# Side-chain changes at a nanobody interface with HypA

HypA is a bacterial maturation factor that helps deliver nickel to hydrogenases. The site considered here comprised a helix near its N-terminus and the neighboring strands.

Target sequence: MHEVSIAQSLIQILEDEMGQFENAHLKSVRVRVGELSGVVPDALLFAFEVCSKGTVADGAVLHIEEVSARGFCNVCKEEFQLEVPFLICPKCGTSDIEVLSGRELEIDNMDVENEE

The binder was a 121-residue nanobody (VHH).

Starting sequence: QVQLVESGGRLVQTGGSLRLSCAASGDNFINYRMGWFRQAPGKEREFVAAISGRSEKKYYADSVAGRFTISRDNAKNTVALQMNSLKPEDTAIYYCAAKHARSLNPEYKYWGQGTQVTVSS

The two are predicted to dock like this:
């Protein structure tokens, strides 16, 4: 499953980032998910909850920032909201557009607590 | 923005060894997961090996595990692929690739031009 693979990749990255010299506790992680990424946020949240058990991410909260798919039409010279998954201008129907946002799939930040 | 240049590909005999190198320039190298891929004539590009930035954790395709070793030199911004016990099936163009360590996208973003490895019997 696509979201399970993404959740596993996320946990692997978190292990790599937190595998430094400290006993650190991950409180939360924020991930940016674009509308064009093909990732369903609710499915990713579920996959993370399941995959994180027994890992450095156990008990951590996953925050998903959904990023809108926006484009620029080279014919109309206007920025617009893409109707996902279609990469066409809603005004004139051209495919001659630039994707400005919506392809994000990345960790934004982590909230880590060191235990003394 | 990352630029990648591979080197070291050549003709070798079955059972031989070869070391590929990839020089990276641009953004901070430690923040990138580095990978090697290969493409034989008429086949799809396939994963060979990867190495994470900070932890230097290594990953290998089953077909090369035990024969190939990936490594990185963060001071020189290079990644290397040591290939031992080469077989004719290892003949391919080998590509260096990079993606940001925090990217969850399974696809690598930056690619080199490739270097040809030919293993003769």

Numbering is sequential along each chain, following no antibody scheme. All structures and binding effects were computed, and none was checked by experiment. Each step changed binder residues in the template, the best design up to that point, and was compared with it.

## 1. Positions 102 and 105

The first step made R102→G/N105→L in CDR3. R102 had formed a salt bridge with target E17 and met target I107 through packing and a backbone hydrogen bond; N105 had only grazed target L105. Predicted affinity was far lower, and the template was kept. The variant could not be placed reliably, perhaps because glycine removed the side-chain contacts and loosened the loop.

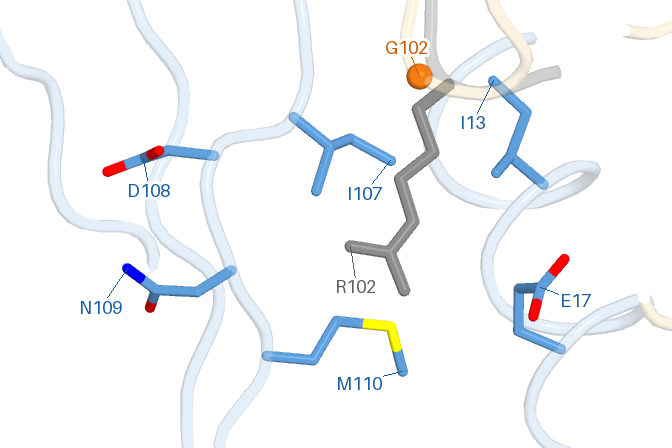
R102→G near target I13, E17 and I107, with the old side chain gray, the new one orange and target residues blue, as in all close-ups. Here and below, any dashes link polar atoms that lie close in one sampled model; some don't hold up in repeat predictions, and the text doesn't count them.

## 2. Positions 59 and 102

Y59→L/R102→P replaced a CDR2 tyrosine resting on target Q12 and the arginine contacting target E17 and I107. The calculation strongly disfavored the pair, which was dropped. No dependable binding mode emerged. Proline lacks an amide hydrogen and restricts the backbone, so it may have disturbed the pairing with I107.

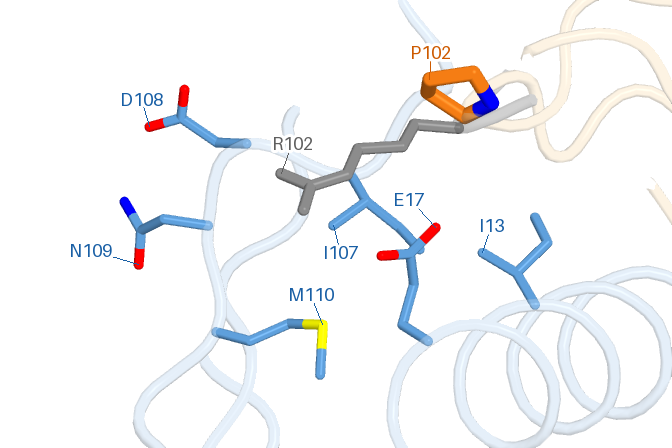
R102→P beside target I13, E17 and I107.

## 3. Positions 59, 101, 103 and 104

Next came Y59→W/A101→L/S103→T/L104→H. Y59 had touched target Q12, while A101 and S103 had made only glancing contacts. L104 had nestled among target I6, S9, L10, V31, L105, E106 and I107, hydrogen-bonding to the L105 backbone. Predicted affinity was much lower, leaving the template unchanged. The binder's placement was uncertain. Polar histidine plausibly suited this largely hydrophobic pocket poorly, although any of the changes could have contributed.

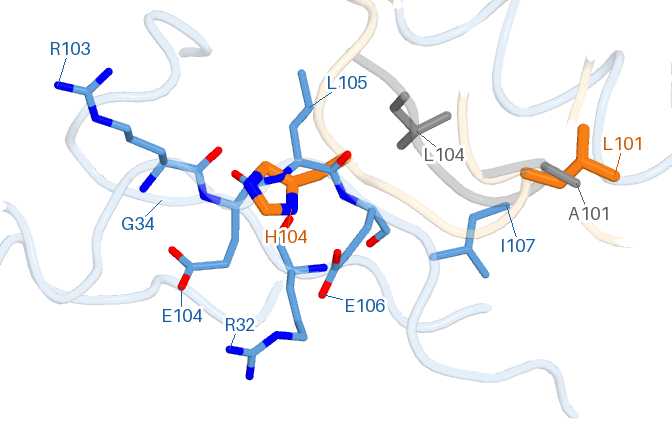
L104→H/A101→L laid onto the earlier design's pose, near target R103, E104, L105, E106 and I107.

## 4. Positions 102 and 104

R102→F/L104→I altered both the arginine paired with target E17 and the leucine in the pocket. The calculation favored this variant, and it became the template. F102 lay against target I13, E17 and I107, retaining the backbone bond. I104 kept the hydrophobic contacts and the bond to target L105, and added a hydrogen bond from its backbone to target S9. Binder N105 now packed on target L105. Better nonpolar packing apparently outweighed the lost salt bridge, though neither change was isolated.

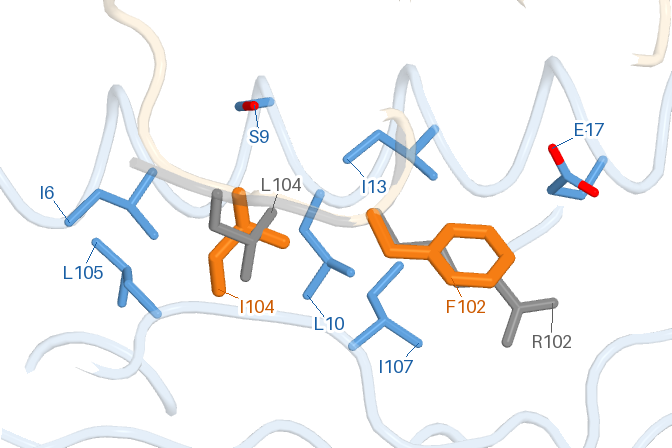
L104→I/R102→F among target I6, S9, L10, I13, E17, L105 and I107.

## 5. Positions 52 and 59

In CDR2, S52→H/Y59→F replaced a serine that skimmed target D16 and a tyrosine that, in this template, packed on target Q12 and D16 and hydrogen-bonded to D16. Predicted affinity was lower, so neither change was retained. H52 packed and hydrogen-bonded with D16, but F59 had no lasting contact, and several CDR3 contacts disappeared, including F102 with target I13. The missing hydroxyl may have been needed to hold the ring in place.

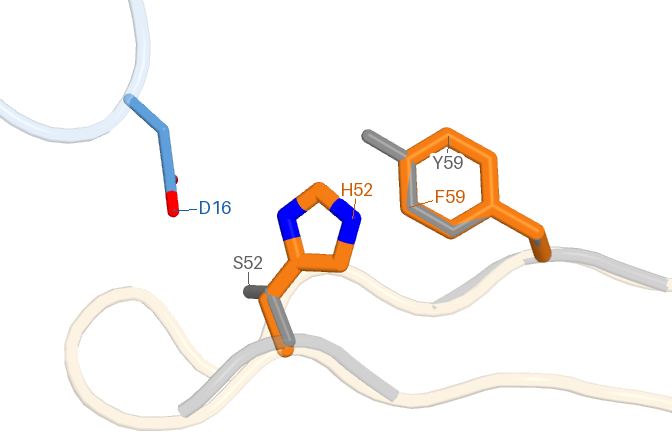
Y59→F/S52→H near target D16, with the old binder laid onto the new pose.

## 6. Positions 102 and 103

F102→E/S103→A exchanged the ring lying on target I13, E17 and I107, together with a serine at the margin of the interface. This combination was heavily disfavored by the calculation and discarded. Modeling yielded no trustworthy complex. Glutamate would have put negative charge beside E17 while giving up nonpolar surface, a likely double penalty.

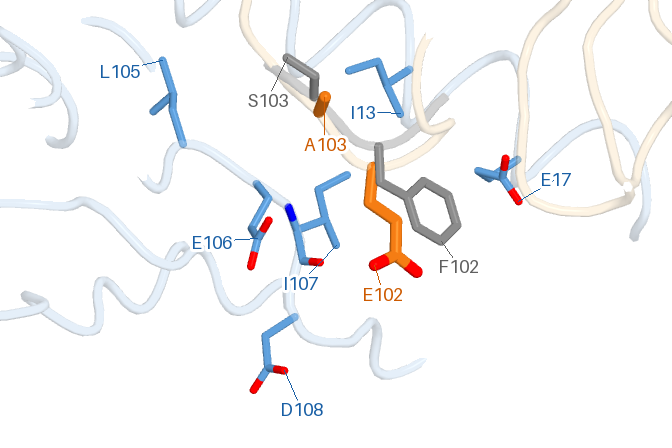
F102→E/S103→A beside target I13, E17, L105, E106 and I107.

## 7. Positions 52 and 104

S52→G/I104→L removed the serine near target D16 and restored leucine where isoleucine had filled the pocket. The template stood, since predicted affinity was lower. G52 made no persistent contact, and L104 occupied the pocket without the bond to target S9. Binder R33 lost its salt bridge with D16, and binder N105 its packing on target L105, suggesting that small local differences had shifted neighboring residues.

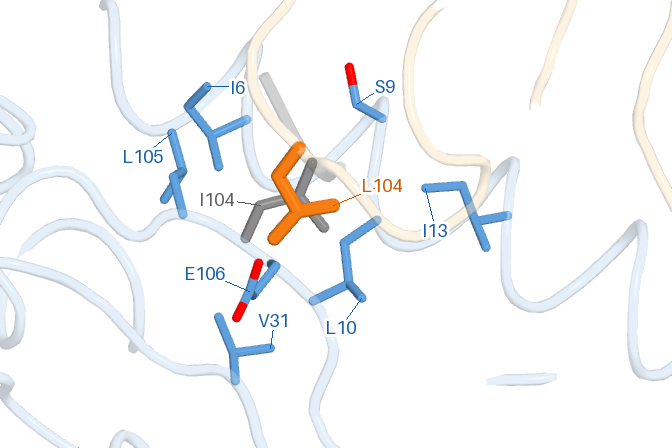
I104→L among target I6, S9, L10, I13, V31, L105 and E106.

## 8. Positions 52 and 53

S52→P/G53→A changed the same lightly contacting serine and a glycine with no regular target partner. Predicted affinity was higher, and both changes were carried forward. P52 and binder S55 now packed on target D16, whereas A53 made no stable contact. Both new residues restrict the backbone and may have steadied CDR2 against the helix.

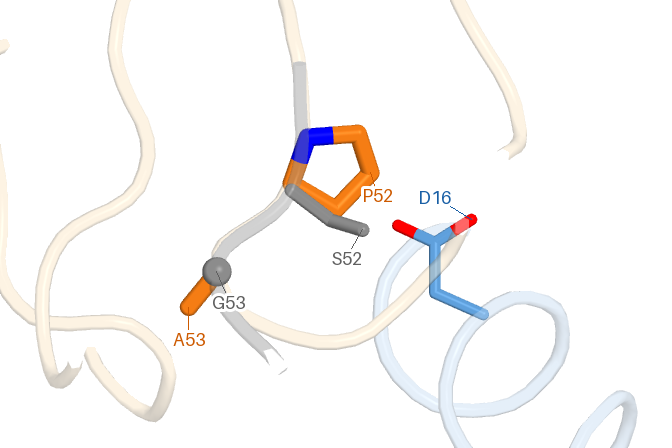
S52→P/G53→A near target D16.

## 9. Positions 52 and 106

P52→E/P106→E replaced two prolines, one against target D16 and the other, in CDR3, against target S5 and I6. The calculation disfavored the result by a wide margin, and the template remained. E52 brought like charge close to D16, and binder E106 found no consistent partner. Binder R33 lost its bonds to target Q12 and D16, and Y59 its packing on Q12. Repulsion and lost proline packing probably both contributed.

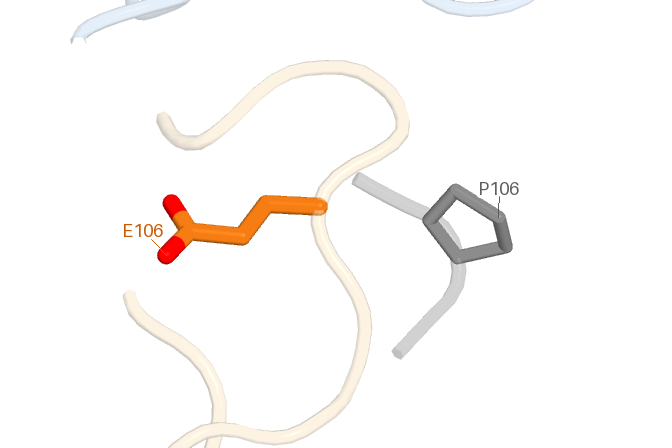
P106→E, with the old binder laid onto the new pose and no target residue near enough to draw.

## 10. Positions 54 and 106

Before R54→E/P106→A, the CDR2 arginine had formed a salt bridge with target E17, and the proline had covered target S5 and I6. Predicted affinity fell sharply, and the variant was set aside. Its position on the target was unresolved. Charge reversal near E17 offered one explanation, and loss of the proline's packing and rigidity another.

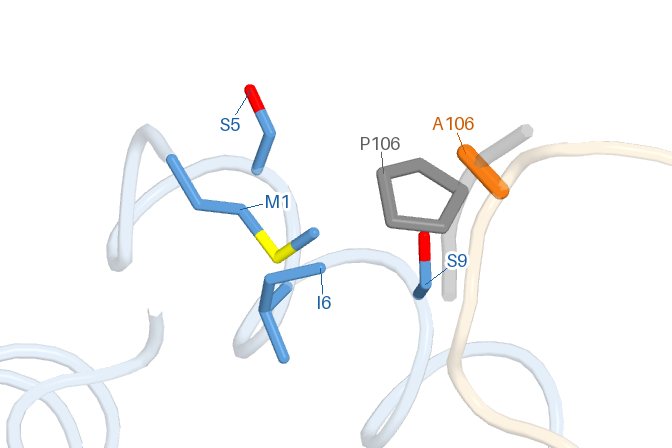
P106→A near target M1, S5, I6 and S9.

## 11. Positions 55 and 103

S55→T/S103→Y enlarged two serines, the first packed on target D16, the second brushing target S9, I13, L105 and E106. The pair was disfavored by the calculation and not adopted. T55 still met D16, but Y103 hardly engaged the target. Although some contacts formed elsewhere, binder R33 and K99 lost hydrogen bonds to target Q12 and S9, respectively, and binder N105 lost its packing. The added bulk may have displaced the loops.

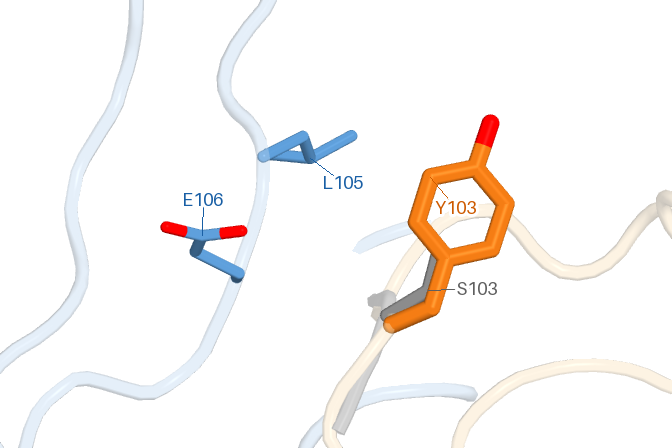
S103→Y beside target L105 and E106.

## 12. Positions 52 and 104

P52→S/I104→L returned the proline on target D16 and the isoleucine in the pocket to their starting identities. Predicted affinity was markedly lower, and the template was retained. S52 still packed on D16, and L104 stayed in the pocket but lacked the bond to target S9. Binder K99, N105 and P106 lost contacts with target S9, L105 and S5, respectively. The proline and the β-branched isoleucine may have helped position the loops.

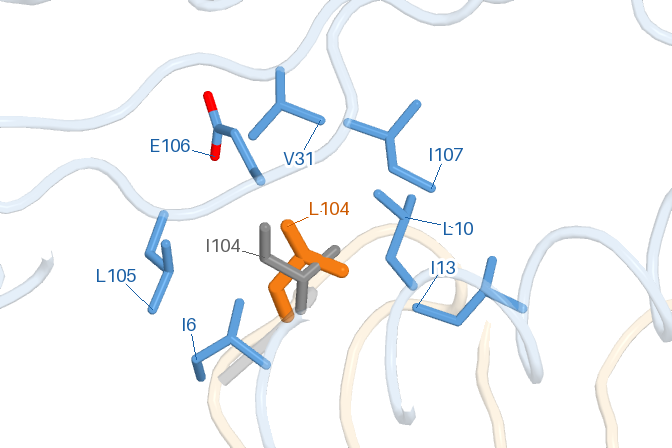
I104→L surrounded by target I6, L10, I13, V31, L105, E106 and I107.

## 13. Positions 54, 55, 56 and 109

This step made R54→N/S55→G/E56→G/K109→A. R54 had paired with target E17 and S55 had touched target D16; E56 and the CDR3 residue K109 had no regular partners. Favored by the calculation, the variant became the new template. N54 only grazed D16 and E17, and the other new residues made no sustained contact. The contacts did not explain the gain, though removing E56 may have eased repulsion from the acidic helix.

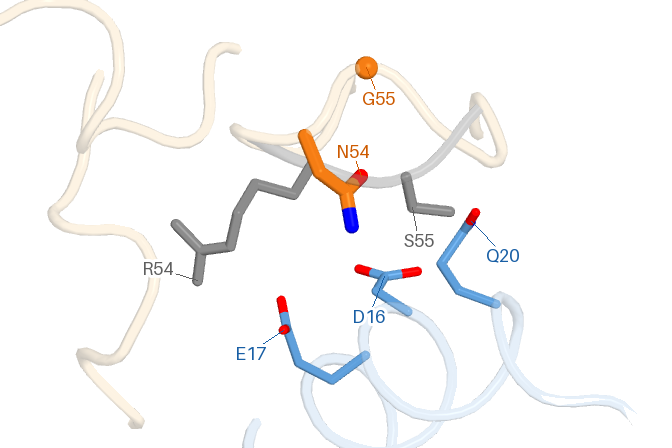
R54→N/S55→G near target D16, E17 and Q20.

## 14. Positions 59 and 102

Y59→L/F102→N removed two rings, one lying on target Q12 and D16, the other on target I13, E17 and I107. Predicted affinity was lower, and the template stayed. L59 scarcely reached Q12, while N102 kept only the backbone bond to I107. That bond evidently could not make up for the lost packing and tyrosine hydroxyl.

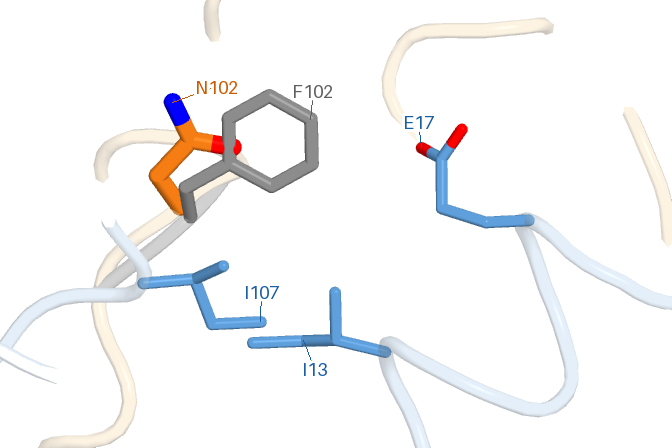
F102→N beside target I13, E17 and I107.

## 15. Positions 33 and 59

R33→I/Y59→V concerned two residues sharing target Q12 and D16. The CDR1 arginine had hydrogen-bonded to Q12 and formed a salt bridge with D16; the tyrosine had packed on both and hydrogen-bonded to D16. The calculation strongly disfavored these changes, and they were dropped. Neither replacement held a target contact, and binder P52 and K99 lost theirs with D16 and target S9. Short aliphatic side chains probably could neither reach nor satisfy this polar patch.

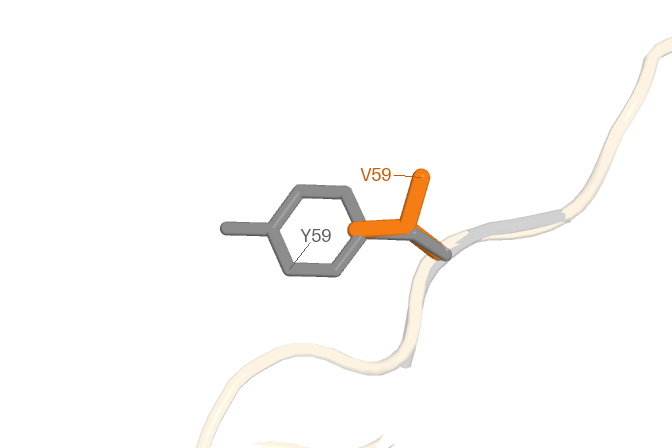
Y59→V, with the old binder laid onto the new pose and no target residue within drawing range.

## 16. Positions 102 and 104

F102→Y/I104→L added a hydroxyl to the ring on target I13, E17 and I107, and swapped the pocket isoleucine for leucine. Predicted affinity was lower, so the template was unchanged. Y102 gained a hydrogen bond to E17, L104 kept the bond to target S9, and binder N54 reached target Q20. However, binder K99 lost its bond to S9, and binder N105 its packing on target L105. That packing had vanished with every return to leucine, hinting that isoleucine set the loop better.

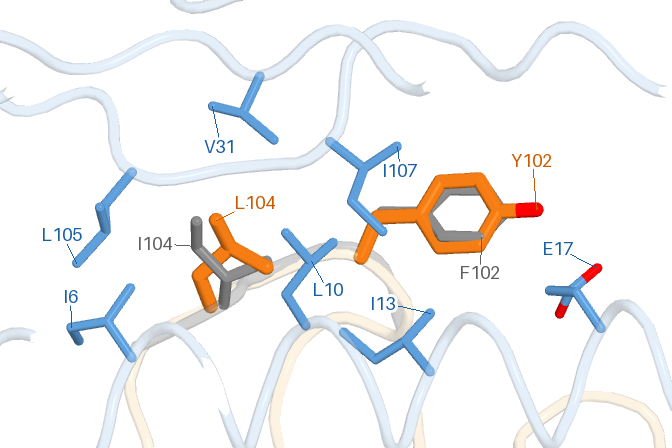
I104→L/F102→Y among target I6, L10, I13, E17, V31, L105 and I107.

## The resulting design

The best design came from step 13 and carried S52→P/G53→A/R54→N/S55→G/E56→G/R102→F/L104→I/K109→A. Its interface was confidently modeled, and its predicted affinity was far higher than that of the starting design.

Final sequence: QVQLVESGGRLVQTGGSLRLSCAASGDNFINYRMGWFRQAPGKEREFVAAIPANGGKKYYADSVAGRFTISRDNAKNTVALQMNSLKPEDTAIYYCAAKHAFSINPEYAYWGQGTQVTVSS

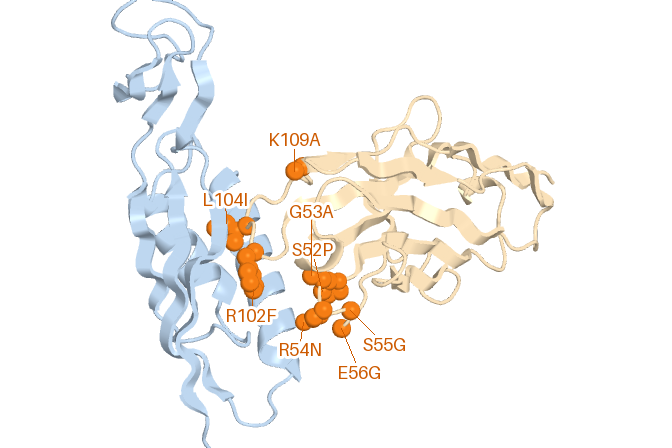
The final complex, with the target pale blue, the binder pale orange and side chains differing from the start as orange spheres.

Because changes always came in groups, preferences at single positions remained inferences. In CDR3, the predictions favored isoleucine at 104, in the pocket formed by target I6, L10, V31, L105 and I107, and phenylalanine at 102, over target I13, E17 and I107. Both positions also paired with the target strand through their backbones. Around them, the favored design kept binder K99 bonded to target S9, N105 against target L105, and P106 on target S5 and I6. At target Q12 and D16, the predictions favored arginine at binder position 33 for its charge, tyrosine at 59 for its ring and hydroxyl, and a compact, rigid proline at 52.

Salt bridges to target E17 appeared dispensable. The calculation disfavored variants that placed glutamate near target D16 or E17, histidine in the pocket, glycine, proline or asparagine at binder position 102, or replacements at binder R33, Y59 or P106. An added hydrogen bond did not raise predicted affinity when the surrounding contacts were lost.